User: The target is the bacterial Trp operon repressor: MNIVEHQHEEIKDLCRAFLLLEKEDEVFNFLKDLCSPCELFALSERWQICKALNEGLSYREIHTKLGASLTTIGRVARFLKNEPYQGYTLLLKKINEKKKEPL

My starting nanobody, numbered sequentially like the target, is: EVQVVESGGGLVQPGGSLRLSCAASGFSSGDFILRMGWYRQAPGNQHERVAIIKLNGNAEYPDSVKGRFTISRDNAKNTGYLQMNSLKSEDTAVYYCAAELILDPLYNYWGQGTQVTVSS

All structures and outcomes here are computed predictions, not measurements. In the first round, could the binder change K54Y weaken the interaction?

Expert: Yes, it is predicted to weaken it, so the starting design remains the reference. Binder K54 only grazes target E55, and with tyrosine no reliable complex emerges. A flexible, positive side chain may suit this acidic neighbour better than an aromatic ring.

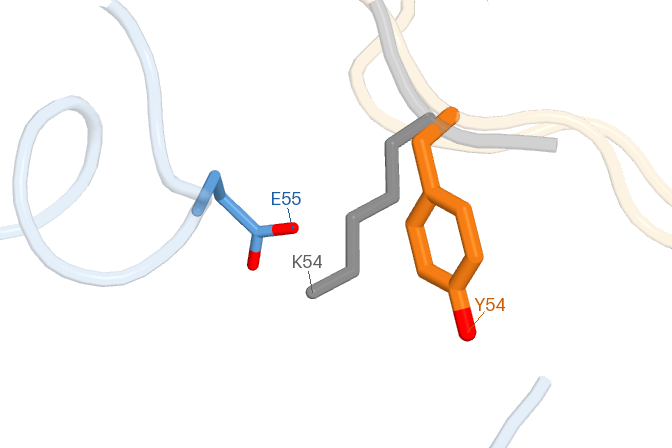
K54Y beside target E55, with the old side chain in gray, the new one in orange and the target in blue. Each close-up shows one of several predicted models, with close polar atoms joined by dashes; the description keeps to bonds found in a majority of the models.

User: Would ordering F32E with A99Y and E100I give me a better binder?

Expert: No, a far worse one is predicted, with no dependable binding position. In the reference, binder F32 lies against target K65 and L66, binder A99 brushes target L103, and binder E100 forms a salt bridge with target K99. Lost packing, crowding or the broken charge pair could each contribute.

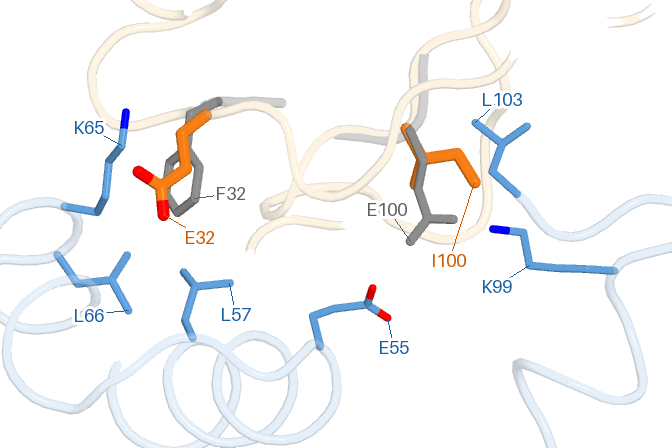
E100I and F32E, overlaid on the reference pose, with target E55, L57, K65, L66, K99 and L103.

User: Does L106N represent an improvement in binding?

Expert: No, a large predicted regression. Binder L106, in CDR3, rests against I95 and K98 on a target helix, and the variant has no convincing placement. A polar amide is probably a poor substitute for leucine against isoleucine and the hydrocarbon stem of lysine.

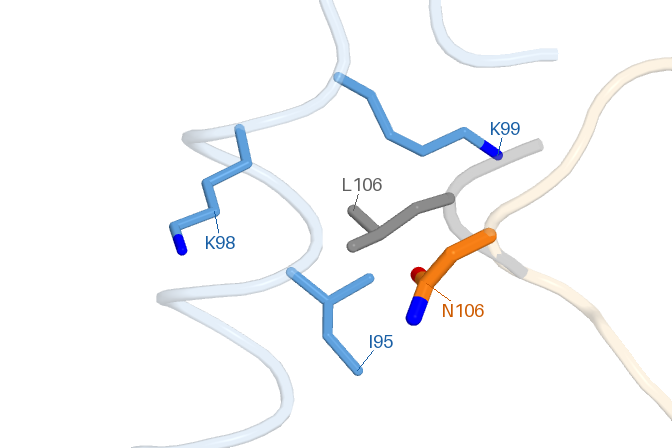
L106N, overlaid on the reference pose, with target I95, K98 and K99.

User: Any binding benefit from L106W?

Expert: None; it is a predicted liability. Tryptophan is hydrophobic too, yet the complex becomes uncertain. The patch at target I95 and K98 seems to select for size and shape as well as nonpolar character.

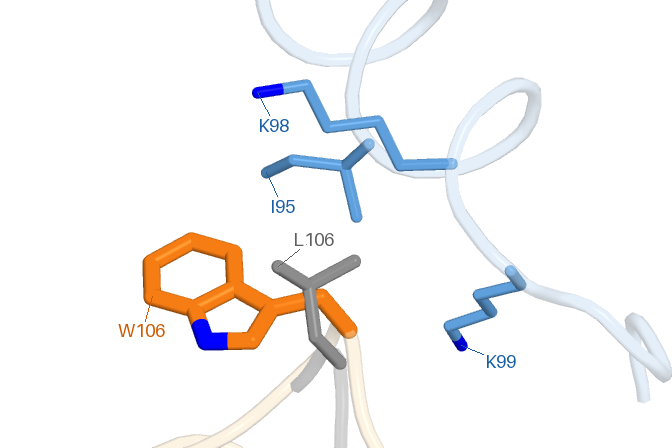
L106W beside target I95, K98 and K99.

User: Does L55V retain, exceed or fall short of the reference's binding?

Expert: It exceeds it by a wide predicted margin and becomes the reference. Binder L55, in CDR2, touches target L57 and K65, while valine keeps only L57. Binder F32 now also meets target L57, and binder N56 settles against target G56, although binder E100 loses its packing on target L103 and binder P105 its backbone hydrogen bond to target K99. The shorter, beta-branched side chain may let the nearby loops seat better.

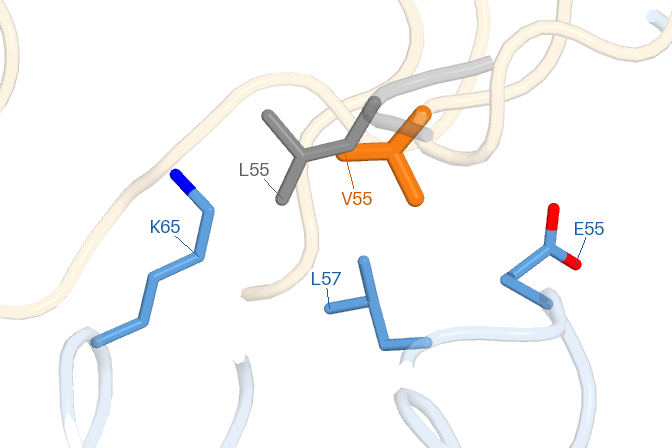
L55V beside target E55, L57 and K65.

User: Could V55I weaken the interaction?

Expert: Unlikely; it is expected to strengthen it, and this variant is the new reference. Isoleucine keeps target L57 and reaches target K65 again. Since leucine touches both as well, the advantage probably involves shape: valine and isoleucine both branch next to the backbone, and isoleucine adds reach.

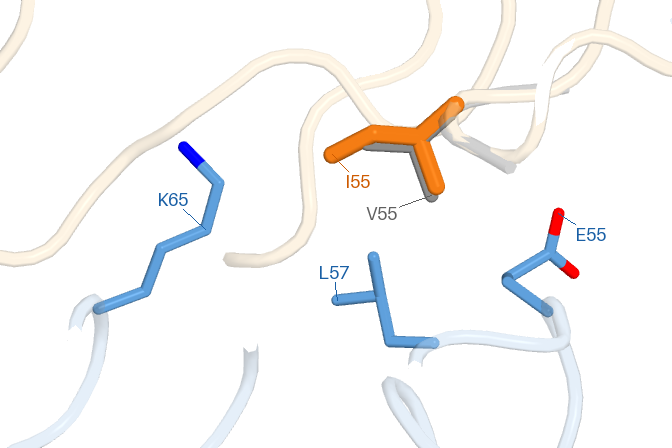
V55I beside target E55, L57 and K65.

User: Would ordering K54R, D104N and P105L together give me a better binder?

Expert: Yes, a better one is predicted, and all three changes enter the reference. Where binder K54 only skims the surface, arginine forms a salt bridge with target E55 and a hydrogen bond to the backbone of target N54. Binder position 104 has no stable contact before or after. Binder L105, like the proline, lies against target K51 and I95 and makes a backbone hydrogen bond to target K99, while binder I102 loses target Q48. The arginine's new bonds are a plausible explanation, but no change is tested alone.

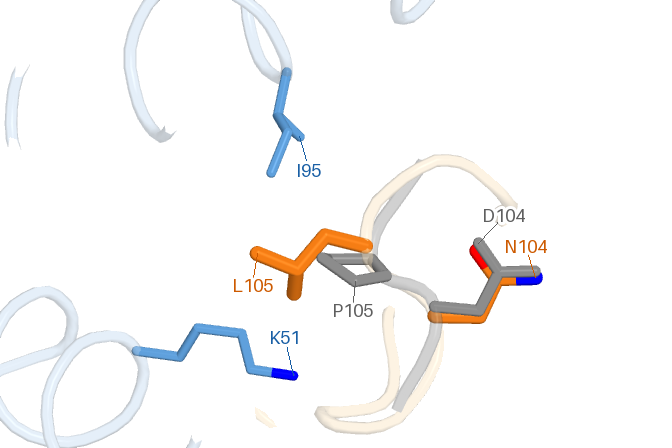
P105L and D104N with target K51 and I95.

User: Is L34N an improvement?

Expert: No, a large computed regression. Both side chains at this CDR1 position lie against target E55, and the binder even gains contacts elsewhere, including one from its I55 to target K65. The contacts do not explain the drop.

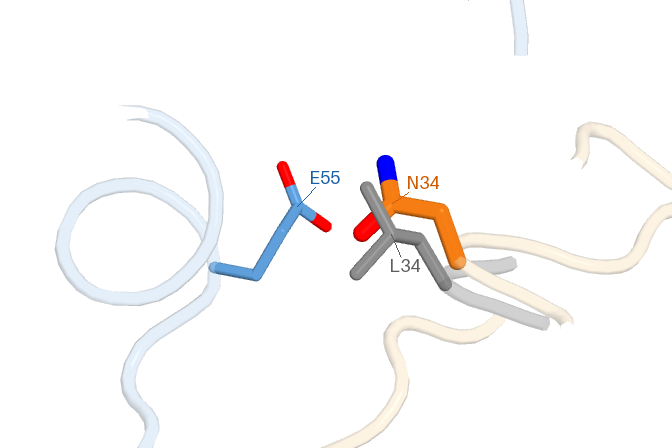
L34N beside target E55.

User: Any benefit from combining F32Q, R35H and I52W?

Expert: None; the set is a severe predicted liability and yields no trustworthy complex. Binder R35 normally pairs with target E55 and holds target L103 through packing and a hydrogen bond to its backbone. The shorter, mostly neutral histidine is unlikely to do both jobs. Tryptophan may also crowd target L103, and glutamine removes the ring lying on target K65 and L66, so the blame cannot be assigned.

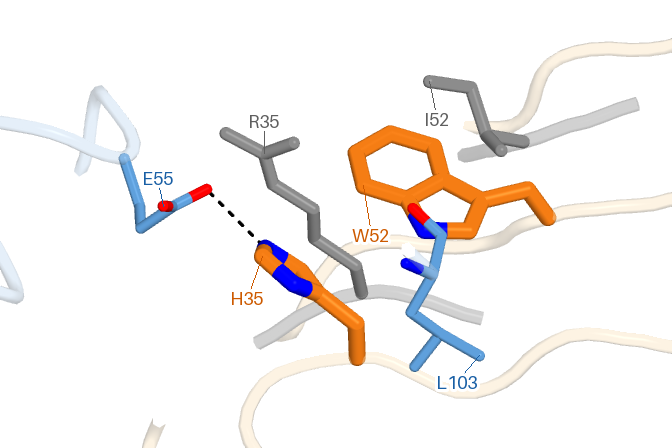
R35H and I52W with target E55 and L103.

User: Determine whether G37K retains, exceeds or falls short of the reference's binding.

Expert: It falls short in the prediction. Binder G37 lightly touches L103, the last residue of the target chain, whereas lysine finds no lasting partner. Binder R35 loses its hold on that leucine and ends up near the like-charged target K99, and binder Y39 loses its hydrogen bond to the backbone of target P102. Glycine may leave room that the target's tail needs.

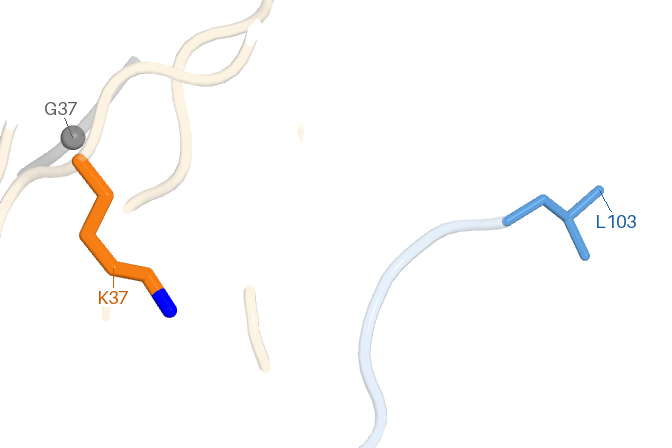
G37K beside target L103.

User: Could N56Y weaken the interaction?

Expert: Yes, weaker binding is expected. Binder N56 sits against G56 in a target loop, while tyrosine reaches target L57 and E61 instead. Binder R54 also shifts its hydrogen bond from the backbone of target N54 to that of E55. The ring may gain its contacts at the cost of CDR2's fit.

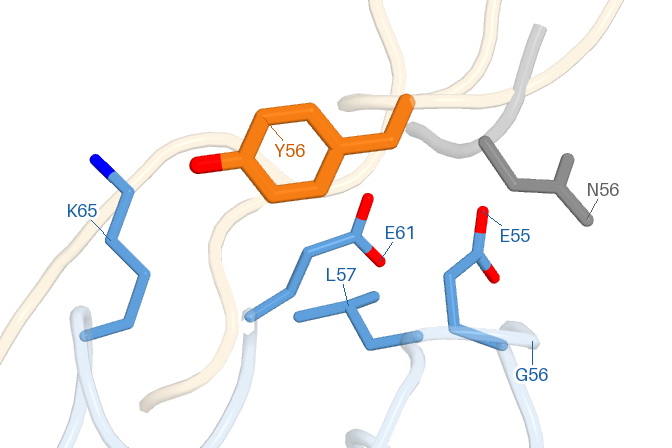
N56Y beside target E55, G56, L57, E61 and K65.

User: Would ordering G37V give me a better binder?

Expert: No, a much worse one is predicted. Valine makes no stable target contact, and again binder R35 lets go of target L103 and binder Y39 loses its bond to target P102. Seeing the same losses without a charge suggests that bulk is the problem.

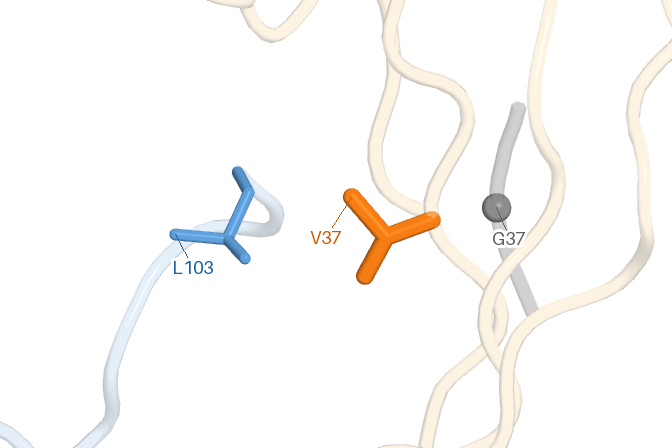
G37V beside target L103.

User: Does L106S improve binding?

Expert: No, it is a modelled regression. Binder L106 covers target I95 and K98, but serine only grazes target I95 and K99. New packing of binder Y39 on target E101 and binder I102 on target Q48 does not make up the difference. Serine is probably too small and polar for this patch.

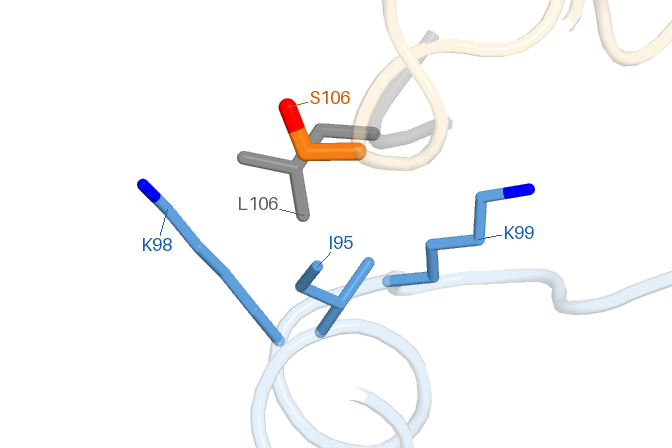
L106S beside target I95, K98 and K99.

User: Any binding benefit from I52D?

Expert: None; it is predicted to do harm. Binder I52 supports target L103, and aspartate gives up that contact. Two framework hydrogen bonds also disappear, from binder H47 to target E101 and from binder R49 to the backbone of target P102. A carboxylate beside the nonpolar leucine likely unsettles the target's tail.

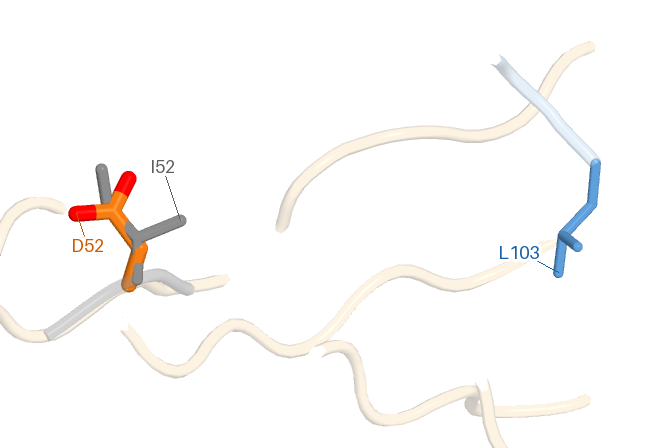
I52D beside target L103.

User: Does I52M with R54T and L105D match, exceed or fall short of the reference?

Expert: It is predicted to fall far short, with no credible bound arrangement. Threonine cannot reproduce the arginine's salt bridge to target E55, aspartate puts a charge where leucine meets target I95 and K51, and methionine alters the support for target L103. Their separate effects are unknown.

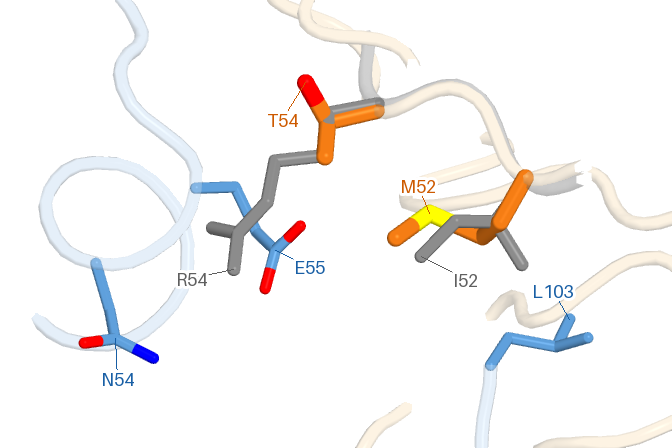
R54T and I52M, overlaid on the reference pose, with target N54, E55 and L103.

User: Could G37P weaken the interaction?

Expert: Yes, the prediction is weaker binding. Proline has no steady target partner, and the links from binder R35 to target L103 and binder Y39 to target P102 break once more. Binder R35 bonds to target N96 instead. Three different replacements share these losses, which suggests a need for glycine's small size or backbone freedom.

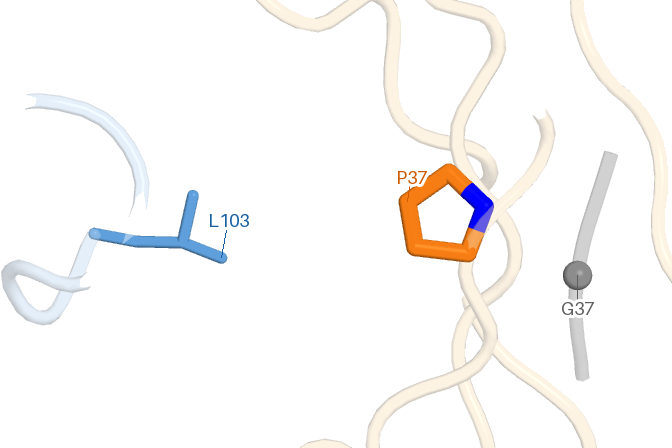
G37P beside target L103.

User: Would ordering A99Y, I102D and N108D together give me a better binder?

Expert: No, a far worse one is expected, and its placement is unresolved. Binder I102 lies against target K51 and bonds to it through the backbone, while binder N108 hydrogen-bonds to target K99 and the E101 backbone and touches target L103. The aspartates remove a nonpolar side chain and a hydrogen-bond donor, and tyrosine at binder position 99 may crowd the target's tail. Any of these could matter.

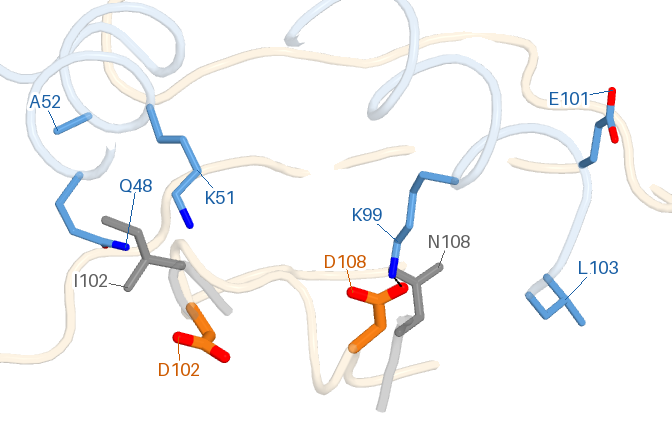
N108D and I102D with target Q48, K51, A52, K99, E101 and L103.

User: Is L103V, at the binder's own position 103, an improvement?

Expert: No, a predicted regression. The leucine only brushes target Q48 and K51, and valine gains a backbone hydrogen bond to that lysine. Over in CDR2, however, binder R54 loses its bond to target N54 and binder N56 leaves target G56. Those losses may outweigh the local gain.

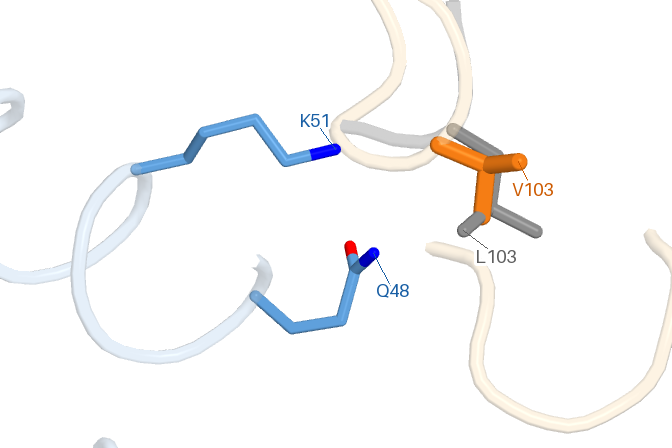
Binder L103V beside target Q48 and K51.

User: Which design is best overall?

Expert: The reference from round seven, carrying K54R, L55I, D104N and P105L. It is predicted to bind far better than the start, with a confidently modelled interface.

Its sequence is: EVQVVESGGGLVQPGGSLRLSCAASGFSSGDFILRMGWYRQAPGNQHERVAIIRINGNAEYPDSVKGRFTISRDNAKNTGYLQMNSLKSEDTAVYYCAAELILNLLYNYWGQGTQVTVSS

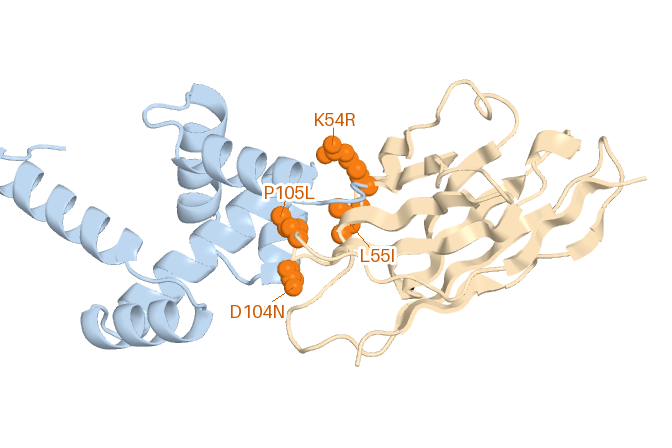
The whole final complex, with the target in pale blue, the binder in pale orange and the side chains that differ from the start as orange spheres.

User: What does this target want from a binder?

Expert: Around target E55, the predictions favor arginines at binder positions 35 and 54, although the evidence for each comes from combined changes. Nearby they favor a beta-branched hydrophobic residue at binder position 55, preferably isoleucine, against target L57, with binder F32, L34 and N56 retained.

At target K51, I95 and K98, they favor aliphatic CDR3 side chains: binder I102, L105 and, most clearly, L106. Leucine is also preferred to valine at binder position 103.

For the target's tail, they favor open space at binder G37, nonpolar support from binder I52, and hydrogen bonds from binder R35, Y39 and N108. On the binder, they argue against filling position 37, putting an acid at 52, placing tyrosine at 54 or 56, making 34 or 106 polar, or enlarging 106 to tryptophan.